The target here is an anti-sigma factor antagonist from Mycobacterium sp., possibly a single domain of the full protein. The binder is an antibody Fv, one heavy and one light variable domain. The site is a chemical patchwork: greasy side chains lie on helices right beside acids, small polar groups and an arginine. A binder has to bury the greasy parts without stranding the charged and polar ones. Nothing here has been tested at the bench: the structures and the effect of every swap are calculated by a structure prediction model.

Target sequence: MPPLTVSEDQVQDAVVVRVAGDLDAASADALRTGLRGALPGAAQQPSRLLVVDLTEVSYFGSAGLNAMLDCRDEAAAQHVTMTLVAKHPVVTRPIEVTGLGDVLPVHPTVAAALEGTGPPG

Starting antibody, heavy then light chain: VH: QVHLVQSGAEVKEPGSSVTVSCKASGGTFRITIISWVRQAPGQGLEWMGGIILKYGKATSAQRFQGRVTFTADESTTTVYMDLSSLRSDDTAVYYCARDEFYDDPESGYIGEGQLGSWGQGTLVTVSS VL: EIVMTQSPATLSLSSGERATLSCRASRSVDNALAWYQQKPGQAPRLLIYDTSKRGTGFSARFAGSGSGTEFTLTISSLQSEDSAIYYCQQTDAGPLRTFGQGTKVEIK

Co-folded model of the target and the binder:
């Protein structure tokens, strides 16, 4: 099985982390590591924005959601705004039914996330 | 196993307010979401709203907006329901209940707000 | 707003009979449908979630089915301890939870 892939990019003045594969108990630590690794770069940008692109995620379990929330809390402690990009119900539905949409904002595209998220300061 | 323990019964005057507490313990999911459901004598179940304990994010059913407030204290794992401007038809048993989460092997996370663990209930009586 | 409608209001049957309880949603709720059993003086118990998955401590005599707007709870061989009020609940509309009005099951 191919492992979860986590790659980092910069689009405009935001750090974009692209995630592909299954977010489950076996991959949650790799996600945490990738997101934590991206935080210093995001904290140094004027936008202080970390965009997590989940468009290529094929499975999103409770372990993945927990890892995402851990990173969101860590980002907030460093005054970094974390937002998600997803369209597929495999990701959007869990966030919707738990009522976490205000904590983990979801946008349909990276472009929308960059436009819809104002600068922190 | 999740255990929910509620504060004791209350007798209230019309126009006053009540606070019911619900202390959560146990459980395997890191995020705790508590719903509040009431039941008037001889009546059905009525969802009032809920709160995400860690983030203090609350949702209220439309019929209670403006009268109900949900708050949380993460350090004691306790949530509170405050209902104001009480009237006689607010006489009911008030339950807290924890939303359950489920990972499906095929479709992923299913946290659909089914209420798997319930508190013992708190009778609030509003004198007429 | 989603309205959940249960029928019948009361179902009176003999021990051993099959009970069929209906729940209708005013719009599709996919499979996001739960059932609860409540006995007098007790808190409700989660009986069925995700349309057909059984809650802890309930036997295979309890079966849930349906999808979209039409859902059914079946009790295949009614026993005296099944006398209770049964509620359906939709969990599709984000954080909102809407209950039906209940169906009382009585053993003659």
């Amino acid at each position: 099985m191919p492992p979860l892939t986590v790659s980092e990019d910069q689009v405009q003045d935001a750090v974009v982390v692209r995630v592909a594969g299954d977010l489950d108990a076996a991959s949650a630590d790799a996600l945490r590591t990738g997101l934590r690794g991206a935080l210093p770069g995001a904290a140094q940008q004027p936008s202080r924005l970390l965009v997590v692109d989940l468009t290529e995620v094929s499975y999103f379990g409770s372990a993945g959601l927990n890892a995402m929330l851990d990173c969101r809390d860590e980002a907030a402690a460093q005054h970094v705004t974390m937002t998600l990009v997803a369209k597929h119900p495999v990701v959007t539905r869990p966030i919707e039914v738990t009522g976490l949409g205000d904590v983990l904002p979801v946008h349909p595209t990276v472009a929308a996330a960059l436009e819809g998220t104002g600068p922190p300061g | 196993q999740v255990h929910l323990v509620q504060s004791g019964a209350e007798v209230k005057e019309p126009g006053s307010s009540v606070t019911v507490s619900c202390k959560a313990s146990g459980g395997t999911f890191r995020i705790t979401i508590i719903s509040w459901v009431r039941q008037a004598p001889g009546q059905g179940l009525e969802w009032m709203g809920g709160i995400i304990l860690k983030y203090g994010k609350a949702t209220s059913a439309q019929r209670f907006q403006g009268r109900v407030t949900f708050t949380a204290d993460e350090s004691t794992t306790t949530v509170y329901m405050d209902l104001s401007s009480l009237r006689s038809d607010d006489t009911a048993v008030y339950y807290c209940a924890r939303d359950e989460f489920y990972d499906d092997p095929e479709s992923g996370y299913i946290g659909e707000g089914q209420l798997g663990s319930w508190g013992q209930g708190t009778l609030v009586t509003v004198s007429s | 707003e989603i309205v959940m409608t249960q029928s019948p209001a009361t179902l009176s049957l003999s021990s051993g009979e099959r009970a069929t309880l209906s729940c209708r949603a005013s719009r599709s709720v996919d499979n996001a449908l739960a059932w609860y059993q409540q006995k007098p003086g007790q808190a409700p118990r989660l009986l069925i979630y995700d349309t057909s998955k059984r809650g802890t401590g309930f036997s295979a005599r309890f079966a849930g089915s349906g999808s979209g707007t039409e859902f059914t709870l079946t009790i295949s061989s009614l026993q005296s301890e099944d006398s209770a009020i049964y509620y359906c609940q939709q969990t599709d509309a984000g954080p909102l939870r809407t209950f039906g009005q209940g169906t009382k099951v009585e053993i003659k």

Residues are numbered sequentially along each chain as shown. On the target, S62, L65, N66, L69, D70 and D73 share a helical stretch, with L100, D102 and V103 in a nearby loop and R93, P94, V97 and T98 along another edge. In the starting model, heavy H1 lies over the first stretch, with F29 against S62 and N66, R30 paired with D70, and I31 on L69. Heavy H2 brings K54 to D73, K57 to D102, and Y55 across L69, D73, L100 and V103. Heavy H3 reaches the region from Y59 to S62, and light D92 pairs with R93.

## Mutant 1: heavy 30 and 31

The swaps are heavy R30N and heavy I31F, neighbors in H1. The short version for R30N plus I31F: much worse binding is predicted, so the starting design remains the current lead. R30 had a salt bridge with target D70 but also sat close to target R32, a like charge; I31 packed on target L69. The model gives no trustworthy placement for either new residue, so the contacts cannot say which swap does the harm.

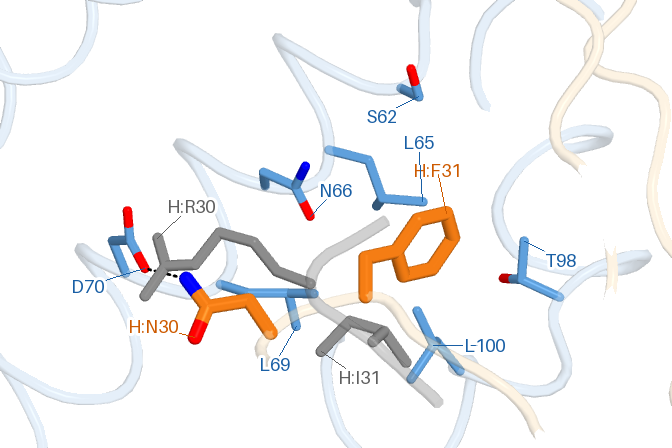
Close-up of heavy R30N and I31F near target N66, L69 and D70, with old side chains gray, new ones orange and target residues blue. Each close-up shows one of several predicted models, with close polar atoms joined by dashes; the description keeps to bonds found in a majority of the models.

## Mutant 2: heavy 29 and light 94

The swaps are heavy F29Y in H1 and light G94A in L3. Introducing them into the binder is predicted to lower its affinity for the target by a large margin, and the current lead stays. F29 packed on target S62 and N66, while Y29 finds no lasting contact. Light A94 does gain packing on target E96 and V97, and heavy I31 picks up L65, but heavy Y109 loses P94. The added ring hydroxyl may suit position 29 poorly, though the paired swap leaves that open.

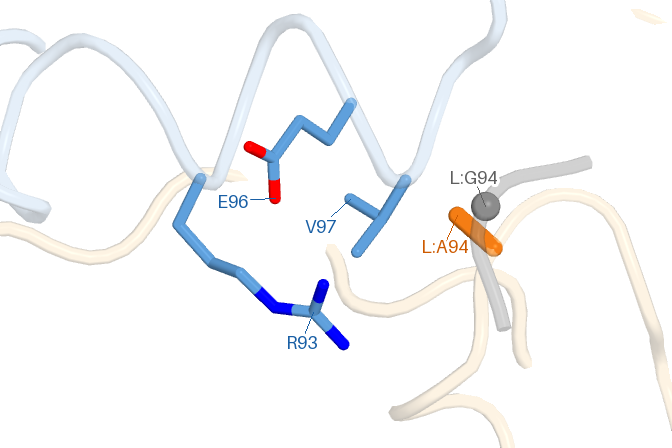
Close-up of light G94A beside target R93, E96 and V97.

## Mutant 3: heavy 54 and 105

The swaps are heavy K54Y in H2 and heavy P105E in H3. The predicted affinity of this variant, set against the current lead, comes out far behind, and the lead is kept. K54 formed a salt bridge with target D73; P105 only grazed Y59. Neither replacement is placed with confidence. A plausible reason is that tyrosine lacks the positive charge that answered D73, but P105E could share the blame.

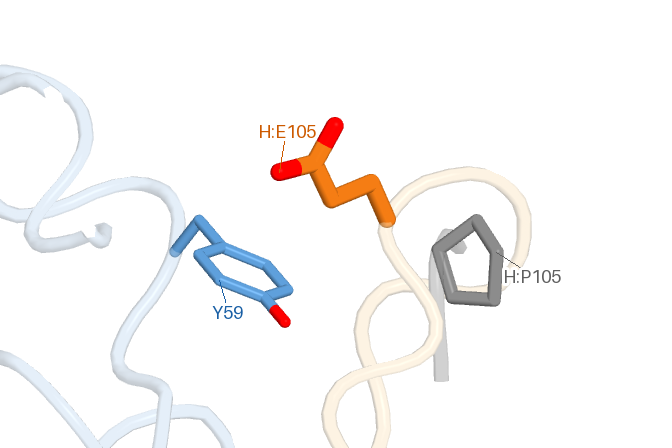
Close-up of heavy P105E beside target Y59.

## Mutant 4: light 32 and 97

The swaps are light A32D in L1 and light R97N in L3. Their binding outlook is computed as strongly negative, and the current lead stands. Both original residues were marginal: A32 lightly met target R93, and R97 lightly met V97. An acid near R93 might look attractive on charge alone, yet the model cannot place either new side chain reliably. The contacts do not explain so large a drop.

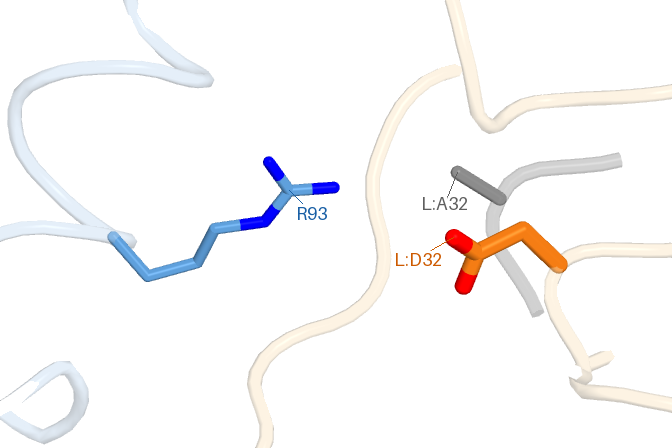
Close-up of light A32D beside target R93.

## Mutant 5: heavy 29 and 30

The swaps are heavy F29S and heavy R30N, both in H1. It seems that this variant is predicted to bind the target more strongly than the current lead, so both swaps are carried forward. S29 keeps only a light touch on target N66, giving up the packing of F29. N30 gives up the salt bridge to D70 but hydrogen-bonds to it instead, packs on L69, and bonds to N66 through its own backbone and, from its side chain, to the N66 backbone. Heavy I31 shifts from L69 to L65. The likely benefit is that a neutral polar residue at 30 meets polar neighbors without setting a like charge near target R32, although S29 arrives at the same time.

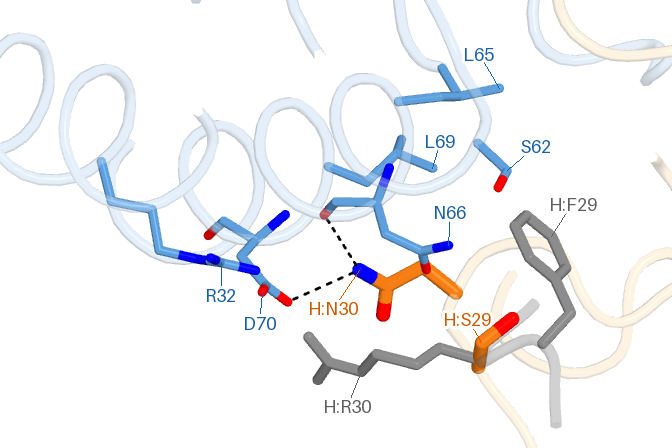
Close-up of heavy F29S and R30N near target N66, L69 and D70.

## Mutant 6: heavy 30 and 52

The swaps are heavy N30H in H1 and heavy I52W in H2. With them in place, the target is expected to be engaged much worse than by the current lead, which is retained. N30 held the hydrogen bonds to target N66 and D70 just described, and I52 packed on L100. Neither histidine nor tryptophan settles into a dependable position. Tryptophan's bulk may be too much where isoleucine fitted, but the pairing prevents a firm assignment.

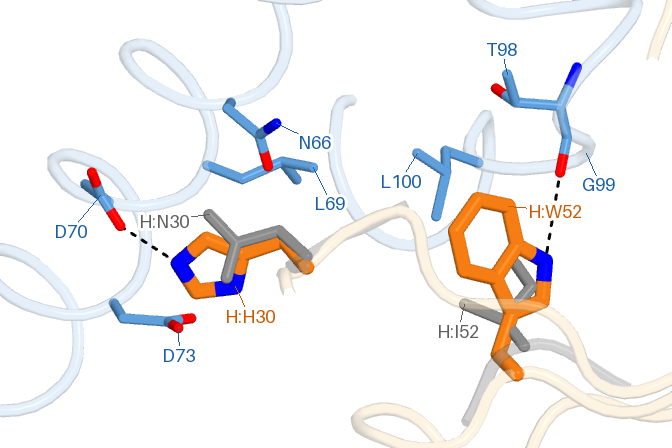
Close-up of heavy N30H and I52W near target N66, D70 and L100.

## Mutant 7: heavy 55 and 112

The swaps are heavy Y55L in H2 and heavy E112G in H3. The short version for this pair: the model predicts far weaker binding, with the current lead unchanged. Y55 packed on target L69, D73, L100 and V103 and hydrogen-bonded to D73; L55 keeps only V103. E112 had a slight contact with V97, and G112 has no steady one. Heavy Y109 gains V90, which evidently does not compensate. Leucine has neither the aromatic ring nor the hydroxyl of tyrosine, a likely part of the loss.

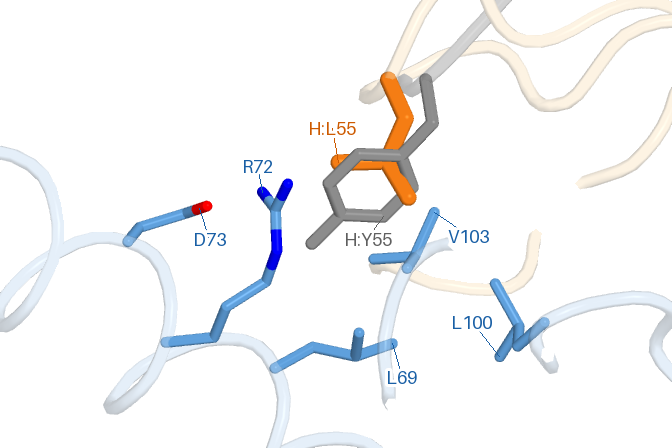
Close-up of heavy Y55L near target L69, D73, L100 and V103.

## Mutant 8: heavy 31 and light 31

The swaps are heavy I31F in H1 and light N31T in L1. Introducing them is predicted to raise the binder's affinity for the target, and both join the current lead. Heavy I31 packed on target L65 alone; F31 spreads over S62, L65, N66, L69 and T98. Light residue 31 has no steady target contact before or after. The larger aromatic surface probably helps. Heavy N30 and F31 also appeared together in the first mutant, which fared badly, but there residue 29 was still phenylalanine and light residue 31 still asparagine. The value of F31 may therefore depend on its surroundings.

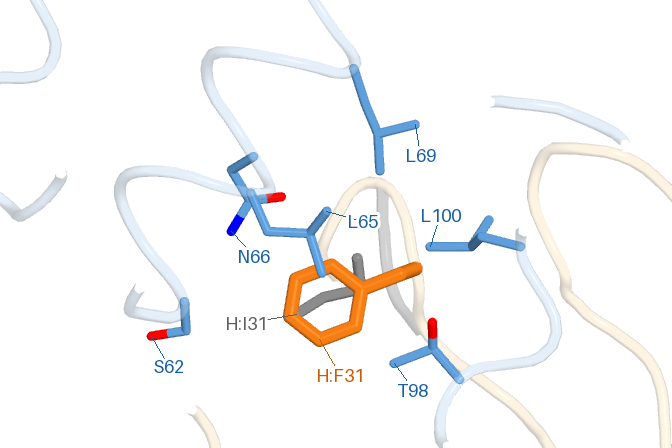
Close-up of heavy I31F near target S62, L65, N66, L69 and T98.

## Mutant 9: heavy 30 and 108

The swaps are heavy N30G in H1 and heavy G108S in H3. The modelled affinity of this variant, set against the current lead, comes out far behind, so neither swap is kept. G30 makes no stable target contact, where N30 had hydrogen bonds to N66 and D70 and packing on L69. At 108, a backbone-to-backbone hydrogen bond with target F60 gives way to a faint touch on Y59. Heavy F31 also loses S62. Glycine has no side chain to replace the polar contacts of N30, a probable contributor.

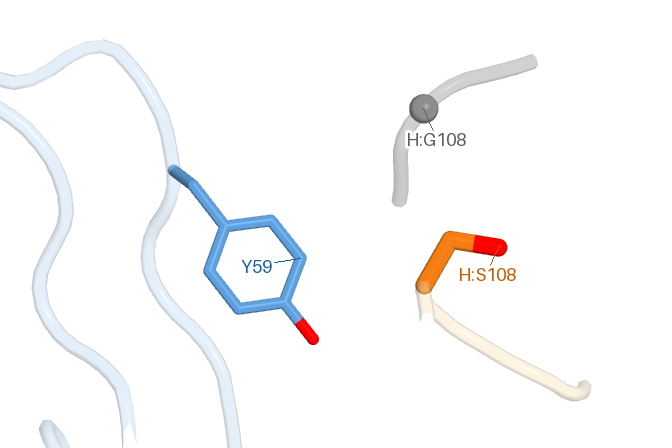
Close-up of heavy G108S beside target Y59, with the old binder laid onto the new pose.

## Mutant 10: heavy 103 and light 92

The swaps are heavy D103S in H3 and light D92N in L3. Their binding outlook is predicted to be strongly negative, and the current lead holds. D103 packed on target G61 and S62 and hydrogen-bonded to both the side chain and backbone of S62. Light D92 held R93 through a salt bridge and a backbone hydrogen bond. Neither substitute is confidently positioned. Serine is shorter than aspartate and uncharged, so it may not replace D103, but light D92N changes in the same step.

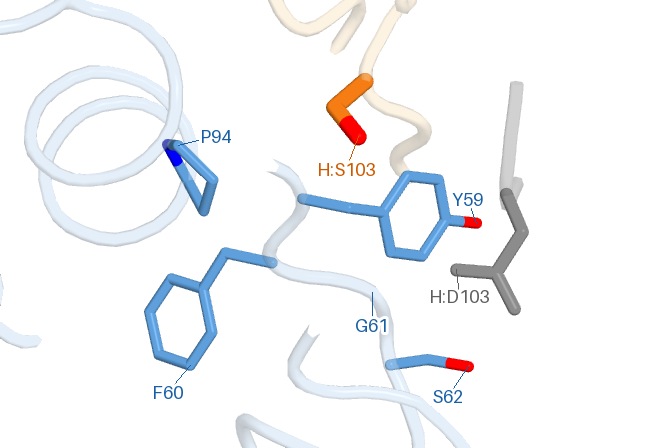
Close-up of heavy D103S near target G61 and S62, with the variant laid onto the earlier design's pose.

## Mutant 11: heavy 57 and 103

The swaps are heavy K57R in H2 and heavy D103T in H3. It seems, on the model's evidence, that this variant is predicted to bind the target much less strongly than the current lead, which continues. K57 formed a salt bridge with target D102, and D103 made its contacts with G61 and S62. The model is unsure of both new side chains. Arginine keeps the positive charge, whereas threonine loses the acid group of D103; that makes position 103 the likelier source of trouble, without proving it.

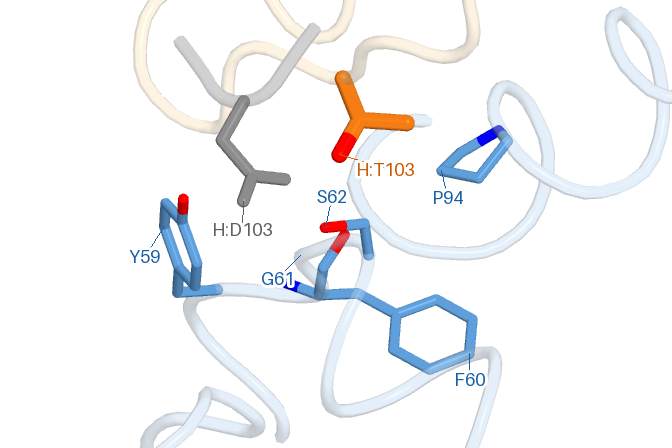
Close-up of heavy D103T near target G61 and S62, with the variant laid onto the earlier design's pose.

## Mutant 12: heavy 31 and 101

The swaps are heavy F31Q in H1 and heavy F101D in H3. With both in place, the target is predicted to be engaged far worse than by the current lead, which is unchanged. F31 covered target S62, L65, N66, L69 and T98, and F101 packed on V97 and T98. Neither Q31 nor D101 gets a credible placement. Replacing two aromatic rings with polar or charged groups probably costs greasy packing, though the two effects cannot be separated.

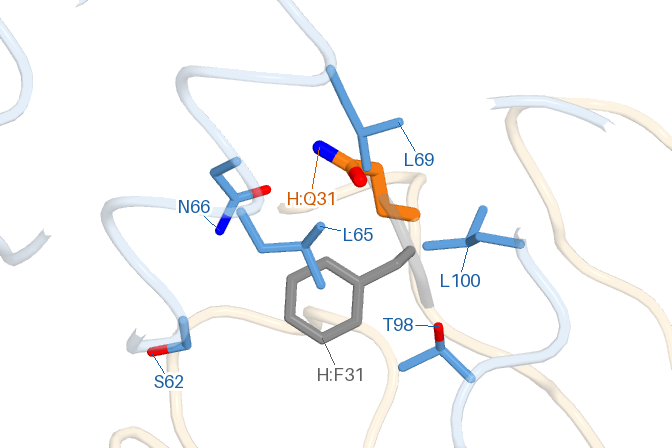
Close-up of heavy F31Q near target L65, N66, L69 and T98, with the variant laid onto the earlier design's pose.

## Mutant 13: heavy 109 and light 92

The swaps are heavy Y109H in H3 and light D92T in L3. The short version for this pair: better binding is predicted, and both swaps enter the current lead. H109 packs on target V90, R93 and P94, just as Y109 did. Light T92 keeps the backbone hydrogen bond to R93 but loses the salt bridge of D92. On paper that is a net loss of contact, so the listed interactions do not explain the gain or show which swap supplies it.

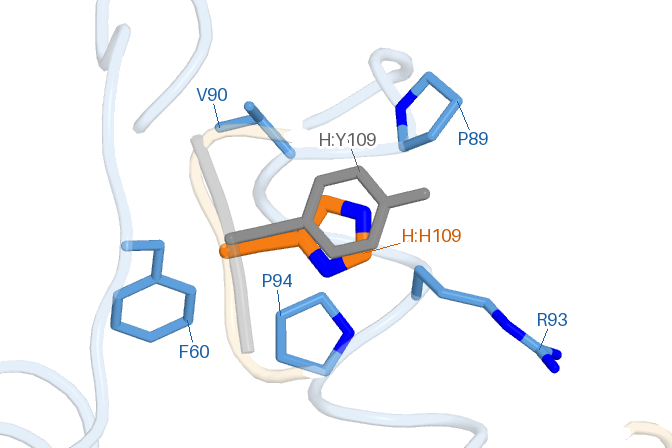
Close-up of heavy Y109H near target V90, R93 and P94.

## Mutant 14: heavy 29 and 109

The swaps are heavy S29Y in H1 and heavy H109Y in H3, the latter restoring the earlier tyrosine. Introducing them is predicted to lower the binder's affinity for the target sharply, and the current lead remains. Both S29 and Y29 touch target N66 only lightly. Y109 keeps R93 but loses V90 and P94, and heavy I110 loses a backbone-to-backbone hydrogen bond with F60. The reduced H3 contact fits the result, but the share owed to Y29 is unknown.

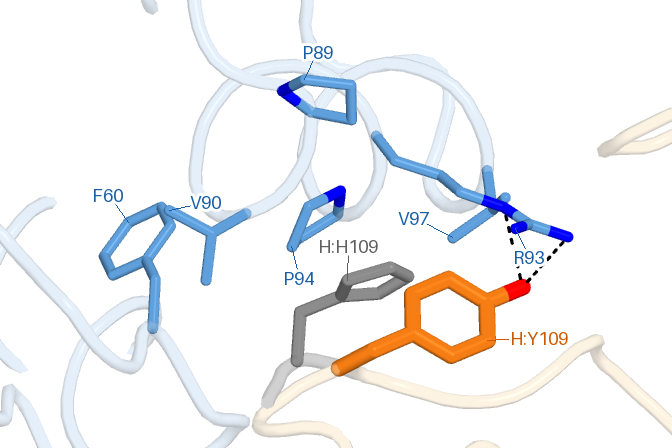
Close-up of heavy H109Y near target V90, R93 and P94.

## Mutant 15: heavy 31 and light 94

The swaps are heavy F31A in H1 and light G94D in L3. The computed affinity of this variant, set against the current lead, comes out far behind, and the lead is kept. F31 packed on target S62, L65, N66, L69 and T98; light G94 lightly met R93, E96 and V97. Neither replacement has a reliable pose. Alanine is far too small to cover the area of a phenylalanine, a likely factor, while the effect of D94 stays unresolved.

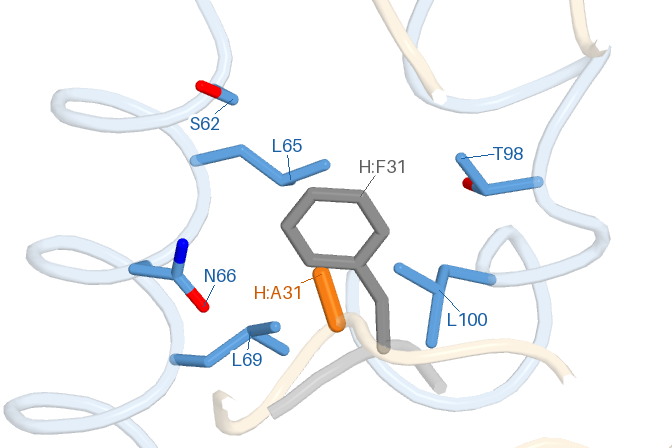
Close-up of heavy F31A near target S62, L65, N66, L69 and T98.

## Mutant 16: heavy 31 and 101

The swaps are heavy F31V in H1 and heavy F101L in H3. Their binding outlook is modelled as strongly negative, leaving the current lead in place. V31 keeps only target L65 from the broad footprint of F31. L101 holds T98 and gains L65 but loses V97. Elsewhere, heavy H109 loses V90 and R93, and heavy G108 loses its backbone bond with F60; a new hydrogen bond from light T92 to R93 does not offset this. Both new side chains are greasy but smaller and not aromatic, which probably leaves the surface less well covered.

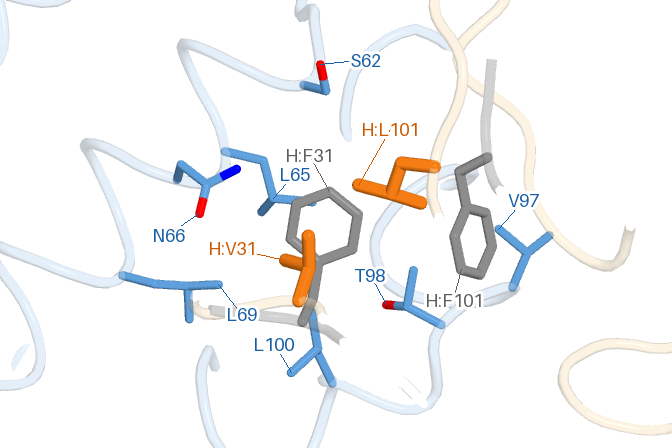
Close-up of heavy F31V and F101L near target L65, L69, V97 and T98.

## Mutant 17: heavy 55 and 111

The swaps are heavy Y55F in H2 and heavy G111Y in H3. It seems that this variant is predicted to bind the target much less strongly than the current lead, which is not replaced. F55 keeps target L69, L100 and V103 but loses both packing and hydrogen bonding at D73. G111 had a slight contact with V97; Y111 has no steady one. Heavy N30 gains contacts with N66, while F31 loses T98, F101 loses V97 and G108 loses F60. The missing hydroxyl at 55 may matter beside D73, but Y111 may be what disturbs H3.

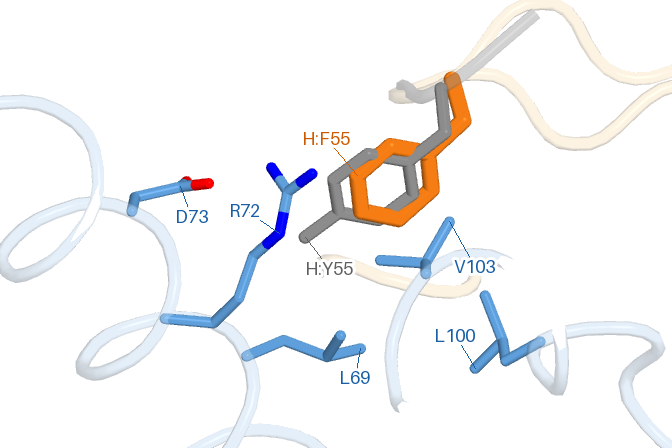
Close-up of heavy Y55F near target L69, D73, L100 and V103.

## The overall best

The overall best is the lead formed by heavy Y109H and light D92T, which also carries heavy F29S, R30N and I31F and light N31T. It is predicted to bind far better than the starting design, with a confidently modelled interface.

Final antibody, heavy then light chain: VH: QVHLVQSGAEVKEPGSSVTVSCKASGGTSNFTIISWVRQAPGQGLEWMGGIILKYGKATSAQRFQGRVTFTADESTTTVYMDLSSLRSDDTAVYYCARDEFYDDPESGHIGEGQLGSWGQGTLVTVSS VL: EIVMTQSPATLSLSSGERATLSCRASRSVDTALAWYQQKPGQAPRLLIYDTSKRGTGFSARFAGSGSGTEFTLTISSLQSEDSAIYYCQQTTAGPLRTFGQGTKVEIK

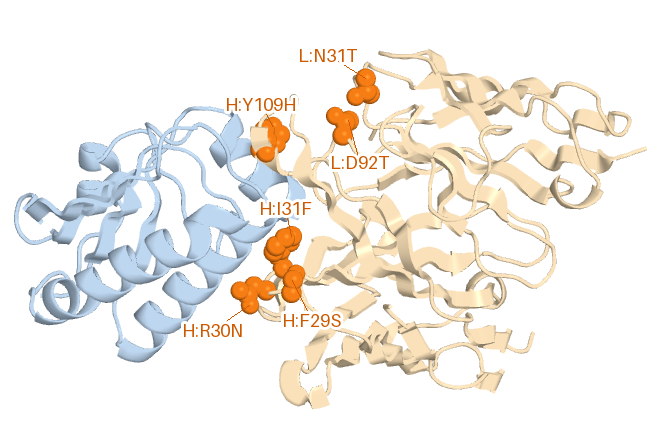
The whole final complex, with the target pale blue, the binder pale orange, and side chains that differ from the start shown as orange spheres.

## What this target wants from a binder

The predictions favor an aromatic anchor at heavy 31, in the right setting. Phenylalanine there covers S62, L65, N66, L69 and T98, and designs that replace it with glutamine, alanine or valine all fall far behind, each alongside a second swap. Beside it, heavy 30 favors asparagine, which meets N66 and D70; histidine and glycine appear only in poor variants. Serine at 29 belongs to the best design, while tyrosine there appears in two losing pairs.

In H2, the predictions favor tyrosine at 55, pairing a ring for L69, L100 and V103 with a hydroxyl for D73. Lysines at 54 and 57 supply positive charge to D73 and D102, although arginine at 57 was never judged alone. In H3, aspartate at 103 looks worth keeping for S62, phenylalanine at 101 for V97 and T98, and glycine at 108 for its backbone bond with F60. Histidine at 109 is favored only as part of a pair.

Near R93, a salt bridge from light 92 does not seem essential: threonine serves in the best design, where heavy E112 forms a salt bridge with R93. The patterns to avoid are small or polar replacements for the heavy 31 anchor, loss of the acid at 103, and loss of the hydroxyl at 55. Because every variant changed two residues at once, these remain leanings rather than rules.